Client: What is the target?

Consultant: It is an HxlR family transcriptional regulator from Bacteroidota, possibly just one domain of the protein.

Target sequence: MEIEELSTEQKIKHVQDTLFVMSGKWELPVLIAINAGNIRFKDLQRSVPNITTKVLSKELKDLEINKLVVRTIYNTSPVSIEYRVSPYCKSLKPLVDEMIKWGYNHRIEISK

Client: Which site are we looking at? Our starting design is a 77-residue minibinder.

Starting sequence: MENERIDRAIRRTYRQIARVDRQIDRVFRRLQAVEDEDPENAEEILRLVFRLDILLDRLYRLKRRLVRLQLRRFFNN

Consultant: The site centres on a helical target surface carrying Lys54, Lys58, Lys61, Asp62, Ile65 and Asn66. Asp17 and Phe20 lie on one side, and strand residues Arg71 and Ile73 and the loop from Asn75 to Val79 on the other. The binder meets it with two helices, mainly the second. All structures and binding outcomes here are predictions, with no measured affinities behind them.

Client: Each variant mutates the baseline, our best binder so far. What about aspartate 21 to tyrosine, aspartate 53 to glycine and leucine 56 to isoleucine?

Consultant: Predicted affinity decreases, and no reliable pose emerges. In the starting binder, Asp21 forms salt bridges with target Lys54 and Lys58, Asp53 pairs with target Lys61 and Arg71, and Leu56 rests against target Ser57, Lys58 and Lys61. Removing two acids facing a basic surface may be the cost, though the mutations cannot be separated.

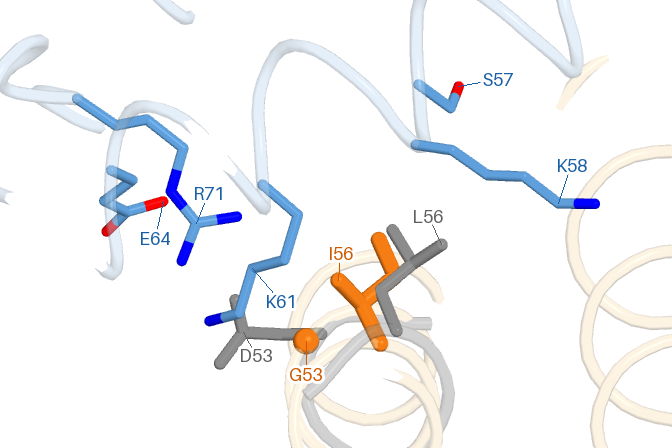
Leucine 56 to isoleucine and aspartate 53 to glycine, overlaid on the earlier pose near target Ser57, Lys58, Lys61 and Arg71, with old side chains gray, new ones orange and target residues blue. These views use one predicted model apiece and draw its polar contacts as dashes; some don't hold up in repeat predictions, and the text doesn't count them.

Client: Phenylalanine 28 to leucine, arginine 29 to aspartate and lysine 63 to glutamate?

Consultant: These are predicted to strengthen binding greatly, and this variant becomes the baseline. On the second helix, binder Lys63 only grazed target Phe20 and Lys58, whereas Glu63 makes a salt bridge with Lys58, which binder Asp21 gives up. On the first helix, Phe28 lay against target Thr53 and Ser57; Leu28 instead packs against target Lys54, joined by binder Ile24. Position 29 has no lasting contact either way. Both charge reversals plausibly suit a lysine-rich site, but the gain belongs to the set.

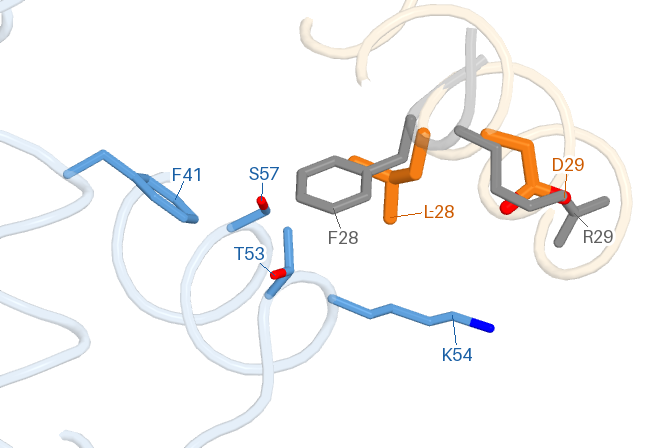
Phenylalanine 28 to leucine and arginine 29 to aspartate, with target Phe41, Thr53, Lys54 and Ser57.

Client: Aspartate 53 to glutamate, by itself?

Consultant: Predicted affinity is much lower. Glu53 keeps the salt bridges to target Lys61 and Arg71, remains near the like-charged target Glu64, and adds packing against Arg71. Those contacts do not explain the loss; perhaps the longer side chain fits only with strain.

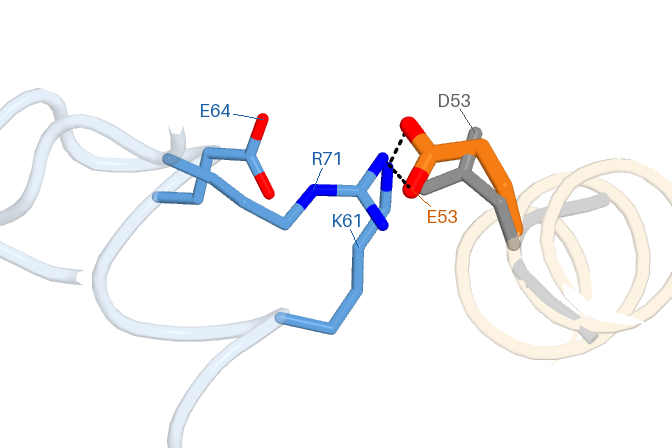
Aspartate 53 to glutamate, beside target Lys61, Glu64 and Arg71.

Client: And aspartate 53 to serine?

Consultant: That is predicted to be damaging, though less so than glutamate. Ser53 offers a hydrogen bond to target Lys61 in place of the salt bridges. Charge seems useful here, but since a small neutral residue loses less than a longer acid, size probably matters too.

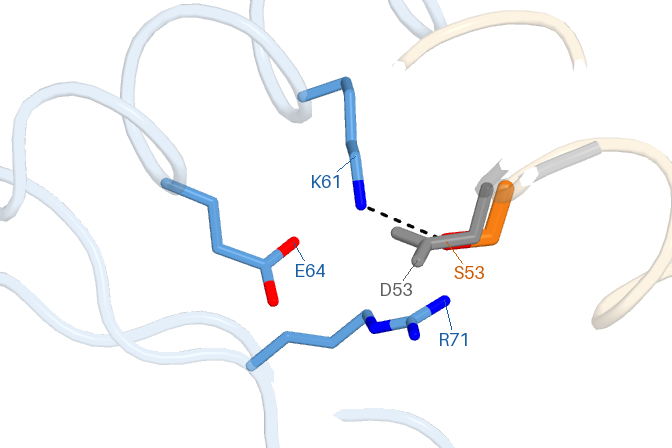
Aspartate 53 to serine, with target Lys61, Glu64 and Arg71.

Client: What of leucine 28 to asparagine, glutamate 40 to leucine and tyrosine 60 to phenylalanine?

Consultant: Together they are predicted to weaken binding. Binder residue 28 shifts from target Lys54 to Thr53, while binder Asp21 gains packing on Lys54. In the binder's loop, Leu40 trades a hydrogen bond to target Ser77 for packing against Ser77 and Pro78. Phe60 still lies against target Asp62 and Ile65 but lacks the hydroxyl that bonded to Asn66. The lost hydrogen bonds may contribute, though neither is tested alone.

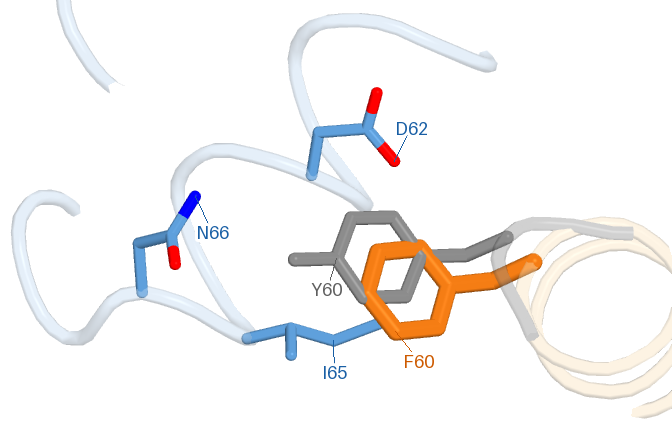
Tyrosine 60 to phenylalanine, near target Asp62, Ile65 and Asn66.

Client: Suppose we combine aspartate 53 to glutamate, arginine 68 to lysine and leucine 71 to asparagine.

Consultant: Predicted affinity decreases sharply, leaving no trustworthy pose. Binder Arg68 and Leu71, late in the second helix, have no persistent target contact in the baseline. Glu53 alone already carries a large predicted penalty, so it could account for this.

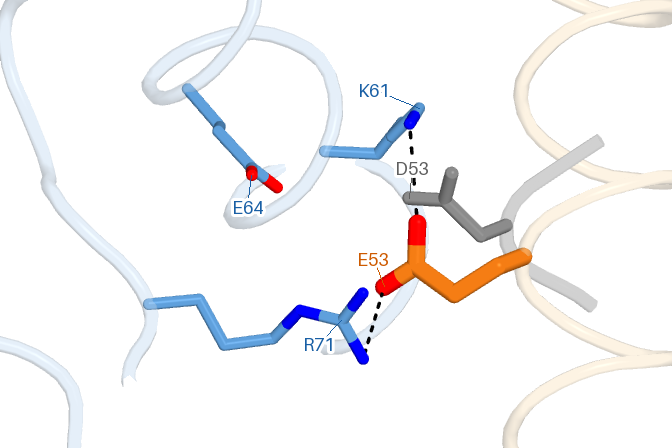
Aspartate 53 to glutamate, shown with target Lys61, Glu64 and Arg71.

Client: Leucine 28 to isoleucine, tyrosine 60 to glutamate and glutamate 63 to leucine?

Consultant: The combination is predicted to be very damaging, and its placement is too uncertain to read new contacts. It removes the binder's Tyr60 ring and the acid that paired with target Lys58, and alters the residue packing on target Lys54. Glu60 might also be repelled by target Asp62, but no single cause stands out.

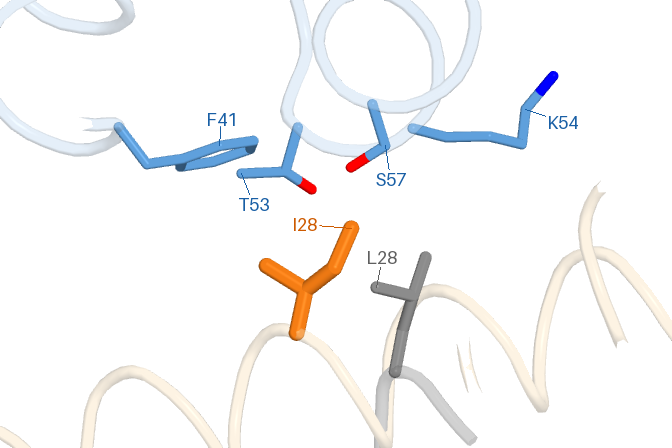
Leucine 28 to isoleucine, with target Phe41, Thr53, Lys54 and Ser57.

Client: How about proline 39 to isoleucine, aspartate 53 to glutamine and leucine 71 to histidine?

Consultant: Predicted affinity is far lower, with no dependable pose. In the baseline, binder Pro39 just brushes target Pro78 and binder Leu71 has no regular partner. Gln53 is the natural suspect, being longer than aspartate and unable to form salt bridges, although the other mutations may add to the loss.

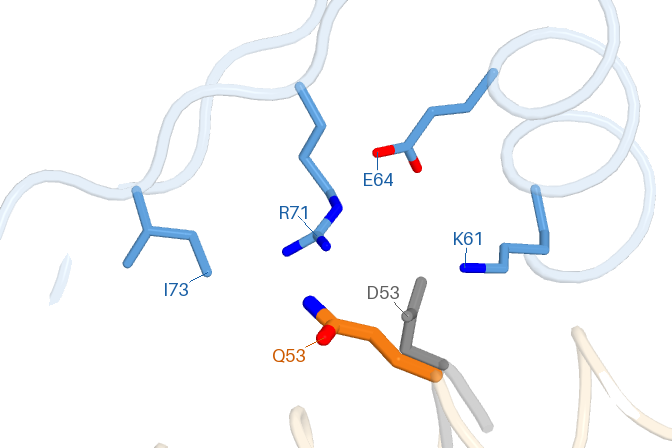
Aspartate 53 to glutamine, near target Lys61, Glu64, Arg71 and Ile73.

Client: Just leucine 46 to isoleucine?

Consultant: It is predicted to weaken binding. Both side chains pack against target Val79, so the contacts offer no explanation. Isoleucine branches closer to the backbone, which may suit the binder's second helix less well.

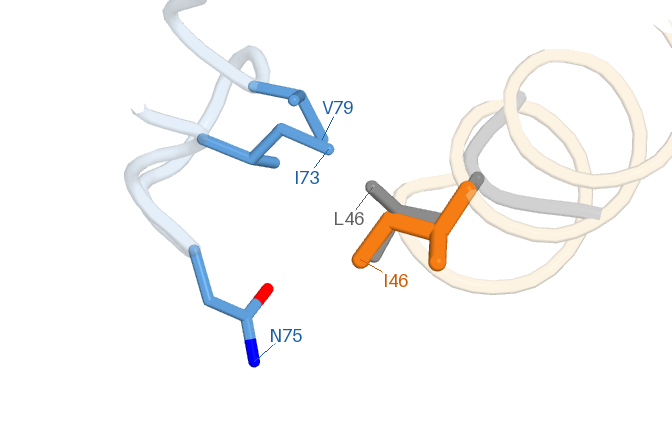
Leucine 46 to isoleucine, beside target Ile73, Asn75 and Val79.

Client: Proline 39 to methionine?

Consultant: Predicted affinity decreases. The binder loop loses its light touch on target Pro78, and Met39 finds no stable partner. Further along, binder Phe50 no longer packs against target Ile73. Proline restricts the backbone, so it may help position the second helix.

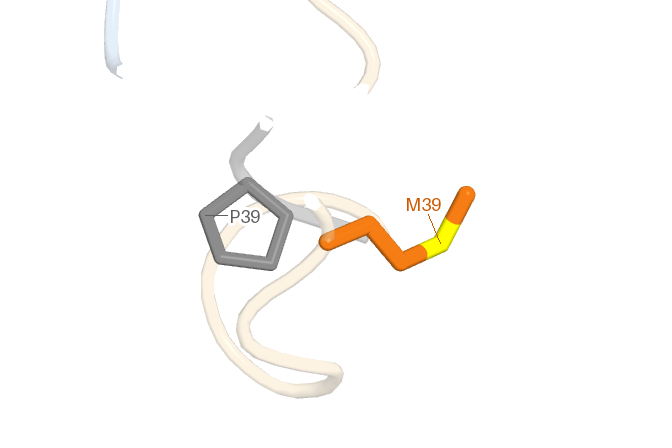
Proline 39 to methionine, with no target residue close enough to be drawn.

Client: What does tyrosine 60 to arginine do?

Consultant: It is predicted to be damaging. Arg60 gains a salt bridge with target Asp62 and stays against Ile65, but loses the hydrogen bond to Asn66. Elsewhere, binder Asp57 leaves target Lys61, binder Asp53 moves away from target Glu64, and binder Asp21 and Leu28 gain packing on target Lys54 and Thr53 respectively. The new charge pair apparently cannot replace a ring tipped with a hydroxyl.

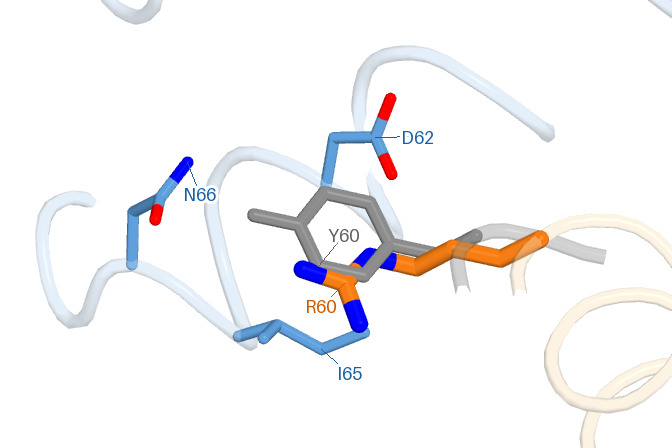
Tyrosine 60 to arginine, with target Asp62, Ile65 and Asn66.

Client: Glutamate 63 to glutamine?

Consultant: Predicted affinity is lower. The binder's salt bridge with target Lys58 becomes a hydrogen bond. Since the two side chains are nearly the same size, this suggests that the negative charge itself helps.

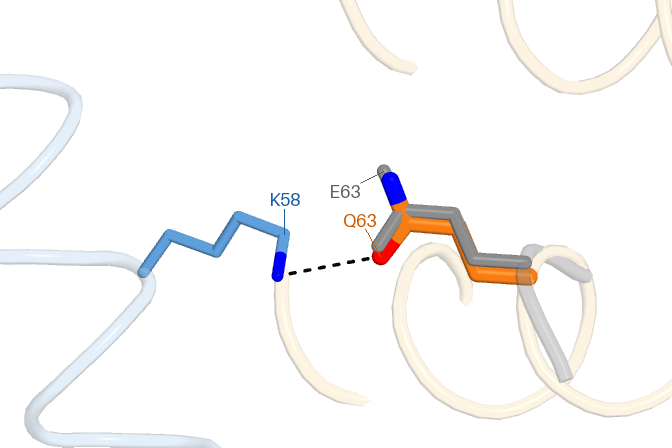
Glutamate 63 to glutamine, next to target Lys58.

Client: Take aspartate 53 to lysine, tyrosine 60 to leucine and glutamate 63 to tyrosine.

Consultant: These are predicted to weaken binding severely, and no convincing pose remains. Lys53 would bring positive charge toward target Lys61 and Arg71, Leu60 cannot hydrogen-bond to target Asn66, and Tyr63 has no charge to offer target Lys58. Any or all could be responsible.

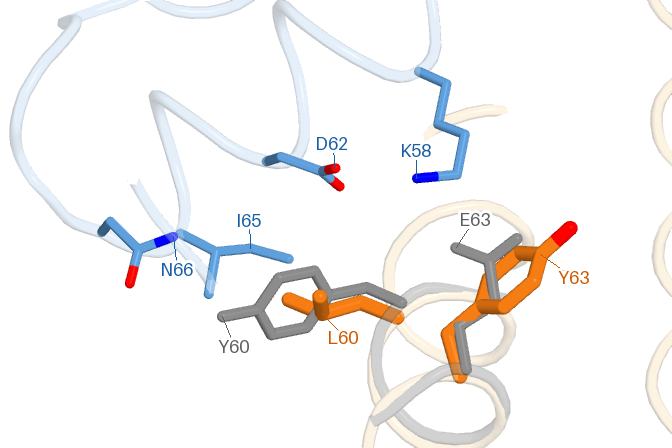
Tyrosine 60 to leucine and glutamate 63 to tyrosine, overlaid on the earlier pose near target Lys58, Asp62, Ile65 and Asn66.

Client: Aspartate 57 to methionine?

Consultant: This is predicted to be advantageous, so Met57 joins the baseline. On the second helix, Asp57 packed against target Lys61; Met57 only skims Lys61 and Ile65. Binder Asp53 also ceases to sit close to target Glu64. Such light contacts hardly explain the gain, which might come from eased repulsion or from methionine's greater preference for helices.

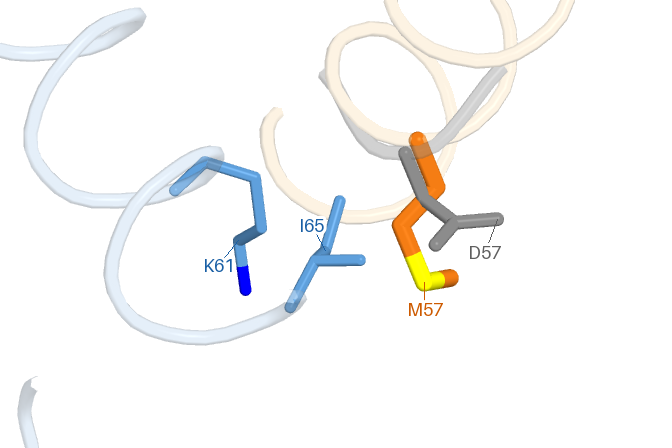
Aspartate 57 to methionine, near target Lys61 and Ile65.

Client: Alanine 42 to valine, leucine 46 to lysine and glutamate 63 to aspartate?

Consultant: Predicted affinity decreases, despite several new contacts. Binder Ala42 grazed target Thr76 and Val79, while Val42 packs against Ser77 and Val79. Lys46 keeps target Val79 and adds a hydrogen bond to Asn75. Asp63 retains the bridge to target Lys58 and avoids Asp62, and binder Met57 settles against target Lys61. However, binder Phe50 loses target Ile73, and binder Asp53 again approaches target Glu64. A shifted helix might outweigh the additions.

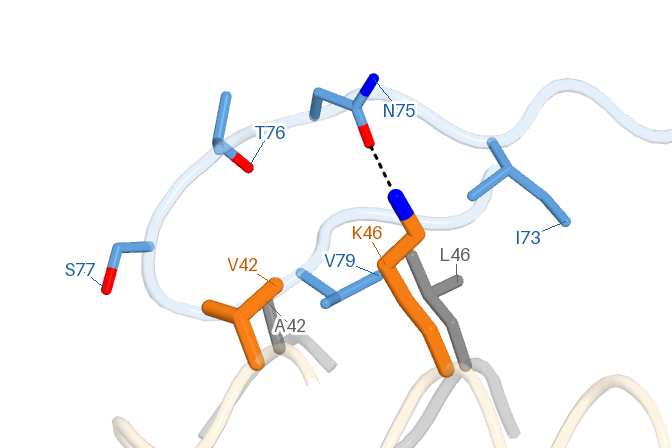
Alanine 42 to valine and leucine 46 to lysine, with target Ile73, Asn75, Thr76, Ser77 and Val79.

Client: Asparagine 77 to glutamine?

Consultant: It is predicted to be tolerated, with essentially no change, and the baseline keeps asparagine. This is the binder's last residue, and neither amide holds a contact with the target.

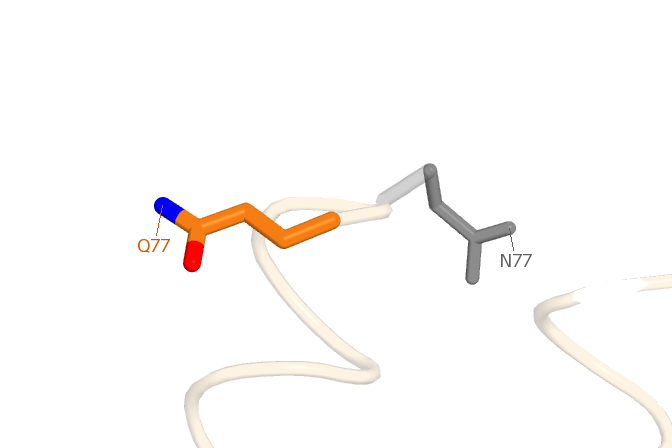
Asparagine 77 to glutamine, with the old binder overlaid on the new pose and no target residue near enough to draw.

Client: Glutamate 40 to asparagine, leucine 52 to methionine and leucine 59 to proline?

Consultant: Predicted affinity is much lower. Asn40 keeps the hydrogen bond to target Ser77 but not the packing, and Met52 brushes target Ser57 as leucine did. Pro59 loses the packing against target Lys58, and binder Asp53 stops packing against target Lys61. Proline within a helix disrupts backbone hydrogen bonding, making it the likeliest cause, though it is not isolated.

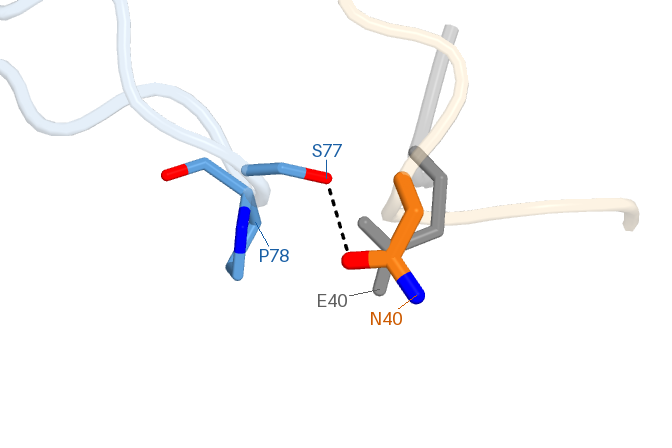
Glutamate 40 to asparagine, beside target Ser77 and Pro78.

Client: Tyrosine 14 to glutamine, aspartate 21 to serine and phenylalanine 74 to proline?

Consultant: Predicted affinity increases, and all three enter the baseline. Binder Ser21 replaces a salt bridge to target Lys54 with hydrogen bonds, including through backbone, while binder Asp25 still pairs with that lysine. Position 14 in the first helix and position 74 in the tail have no sustained target contact before or after. Serine may fit better, but the other mutations could act through the binder's fold.

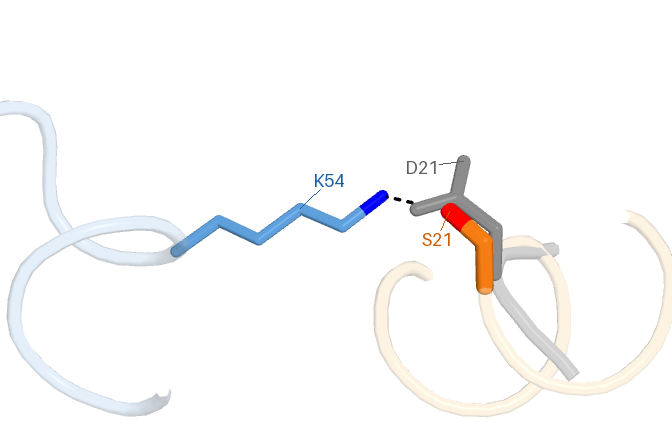
Aspartate 21 to serine, next to target Lys54.

Client: Aspartate 53 to asparagine?

Consultant: That is predicted to be highly damaging, and the pose becomes unreliable. Binder Asp53 packs against target Lys61 and bridges to both Lys61 and Arg71. Asparagine has similar size without the charge, which points to the carboxylate, although charge alone cannot explain the milder loss with serine on an earlier baseline.

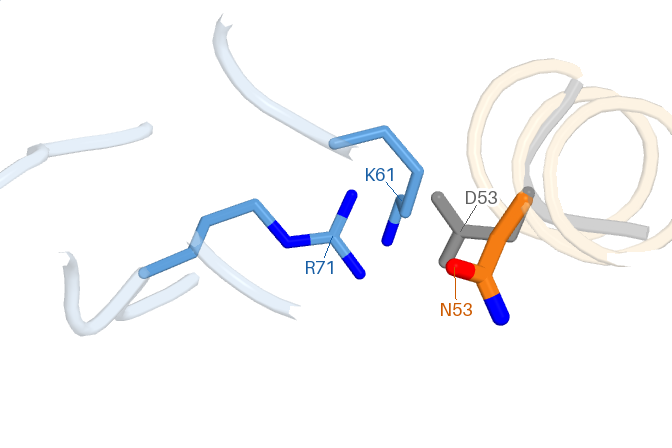
Aspartate 53 to asparagine, overlaid on the earlier pose near target Lys61 and Arg71.

Client: Which design comes out best overall?

Consultant: The current baseline, whose predicted affinity is far higher than the starting design's and whose modelled interface is confident. It carries Gln14, Ser21, Leu28, Asp29, Met57, Glu63 and Pro74.

Final sequence: MENERIDRAIRRTQRQIARVSRQIDRVLDRLQAVEDEDPENAEEILRLVFRLDILLMRLYRLERRLVRLQLRRPFNN

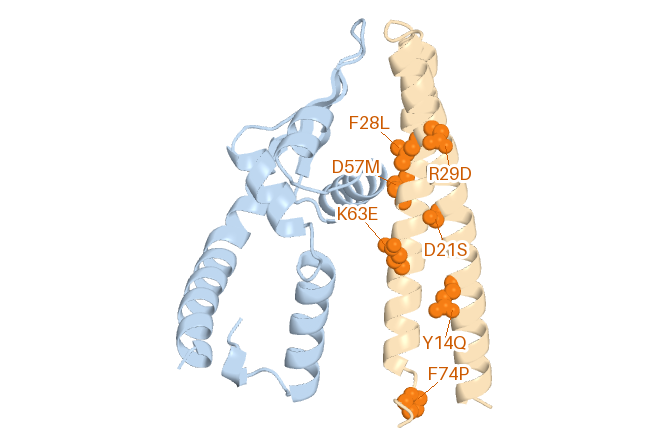
The whole final complex, with the target pale blue, the binder pale orange and side chains that differ from the start as orange spheres.

Client: So what does this target want from a binder?

Consultant: The predictions favor well-placed acids facing its basic residues: binder Asp53 against target Lys61 and Arg71, and binder Glu63 against target Lys58. They also favor binder Tyr60, which packs against target Phe20, Asp62 and Ile65 and hydrogen-bonds to Asn66. Single mutations support all three, along with binder Leu46 against target Val79, Pro39 in the loop and methionine at 57.

Other contacts are present but not individually tested. Binder Ser21, Ile24, Asp25 and Leu28 surround target Lys54, and binder Leu56 and Leu59 lie along target Lys58. Binder Glu40 bonds to target Ser77, while binder Arg64 pairs with target Asp17 and joins Val67 against target Phe20.

The predictions argue against lengthening or neutralizing binder Asp53, removing the charge at 63, replacing Tyr60 and, less certainly, putting proline inside the second helix. They also caution that an added contact need not improve a design.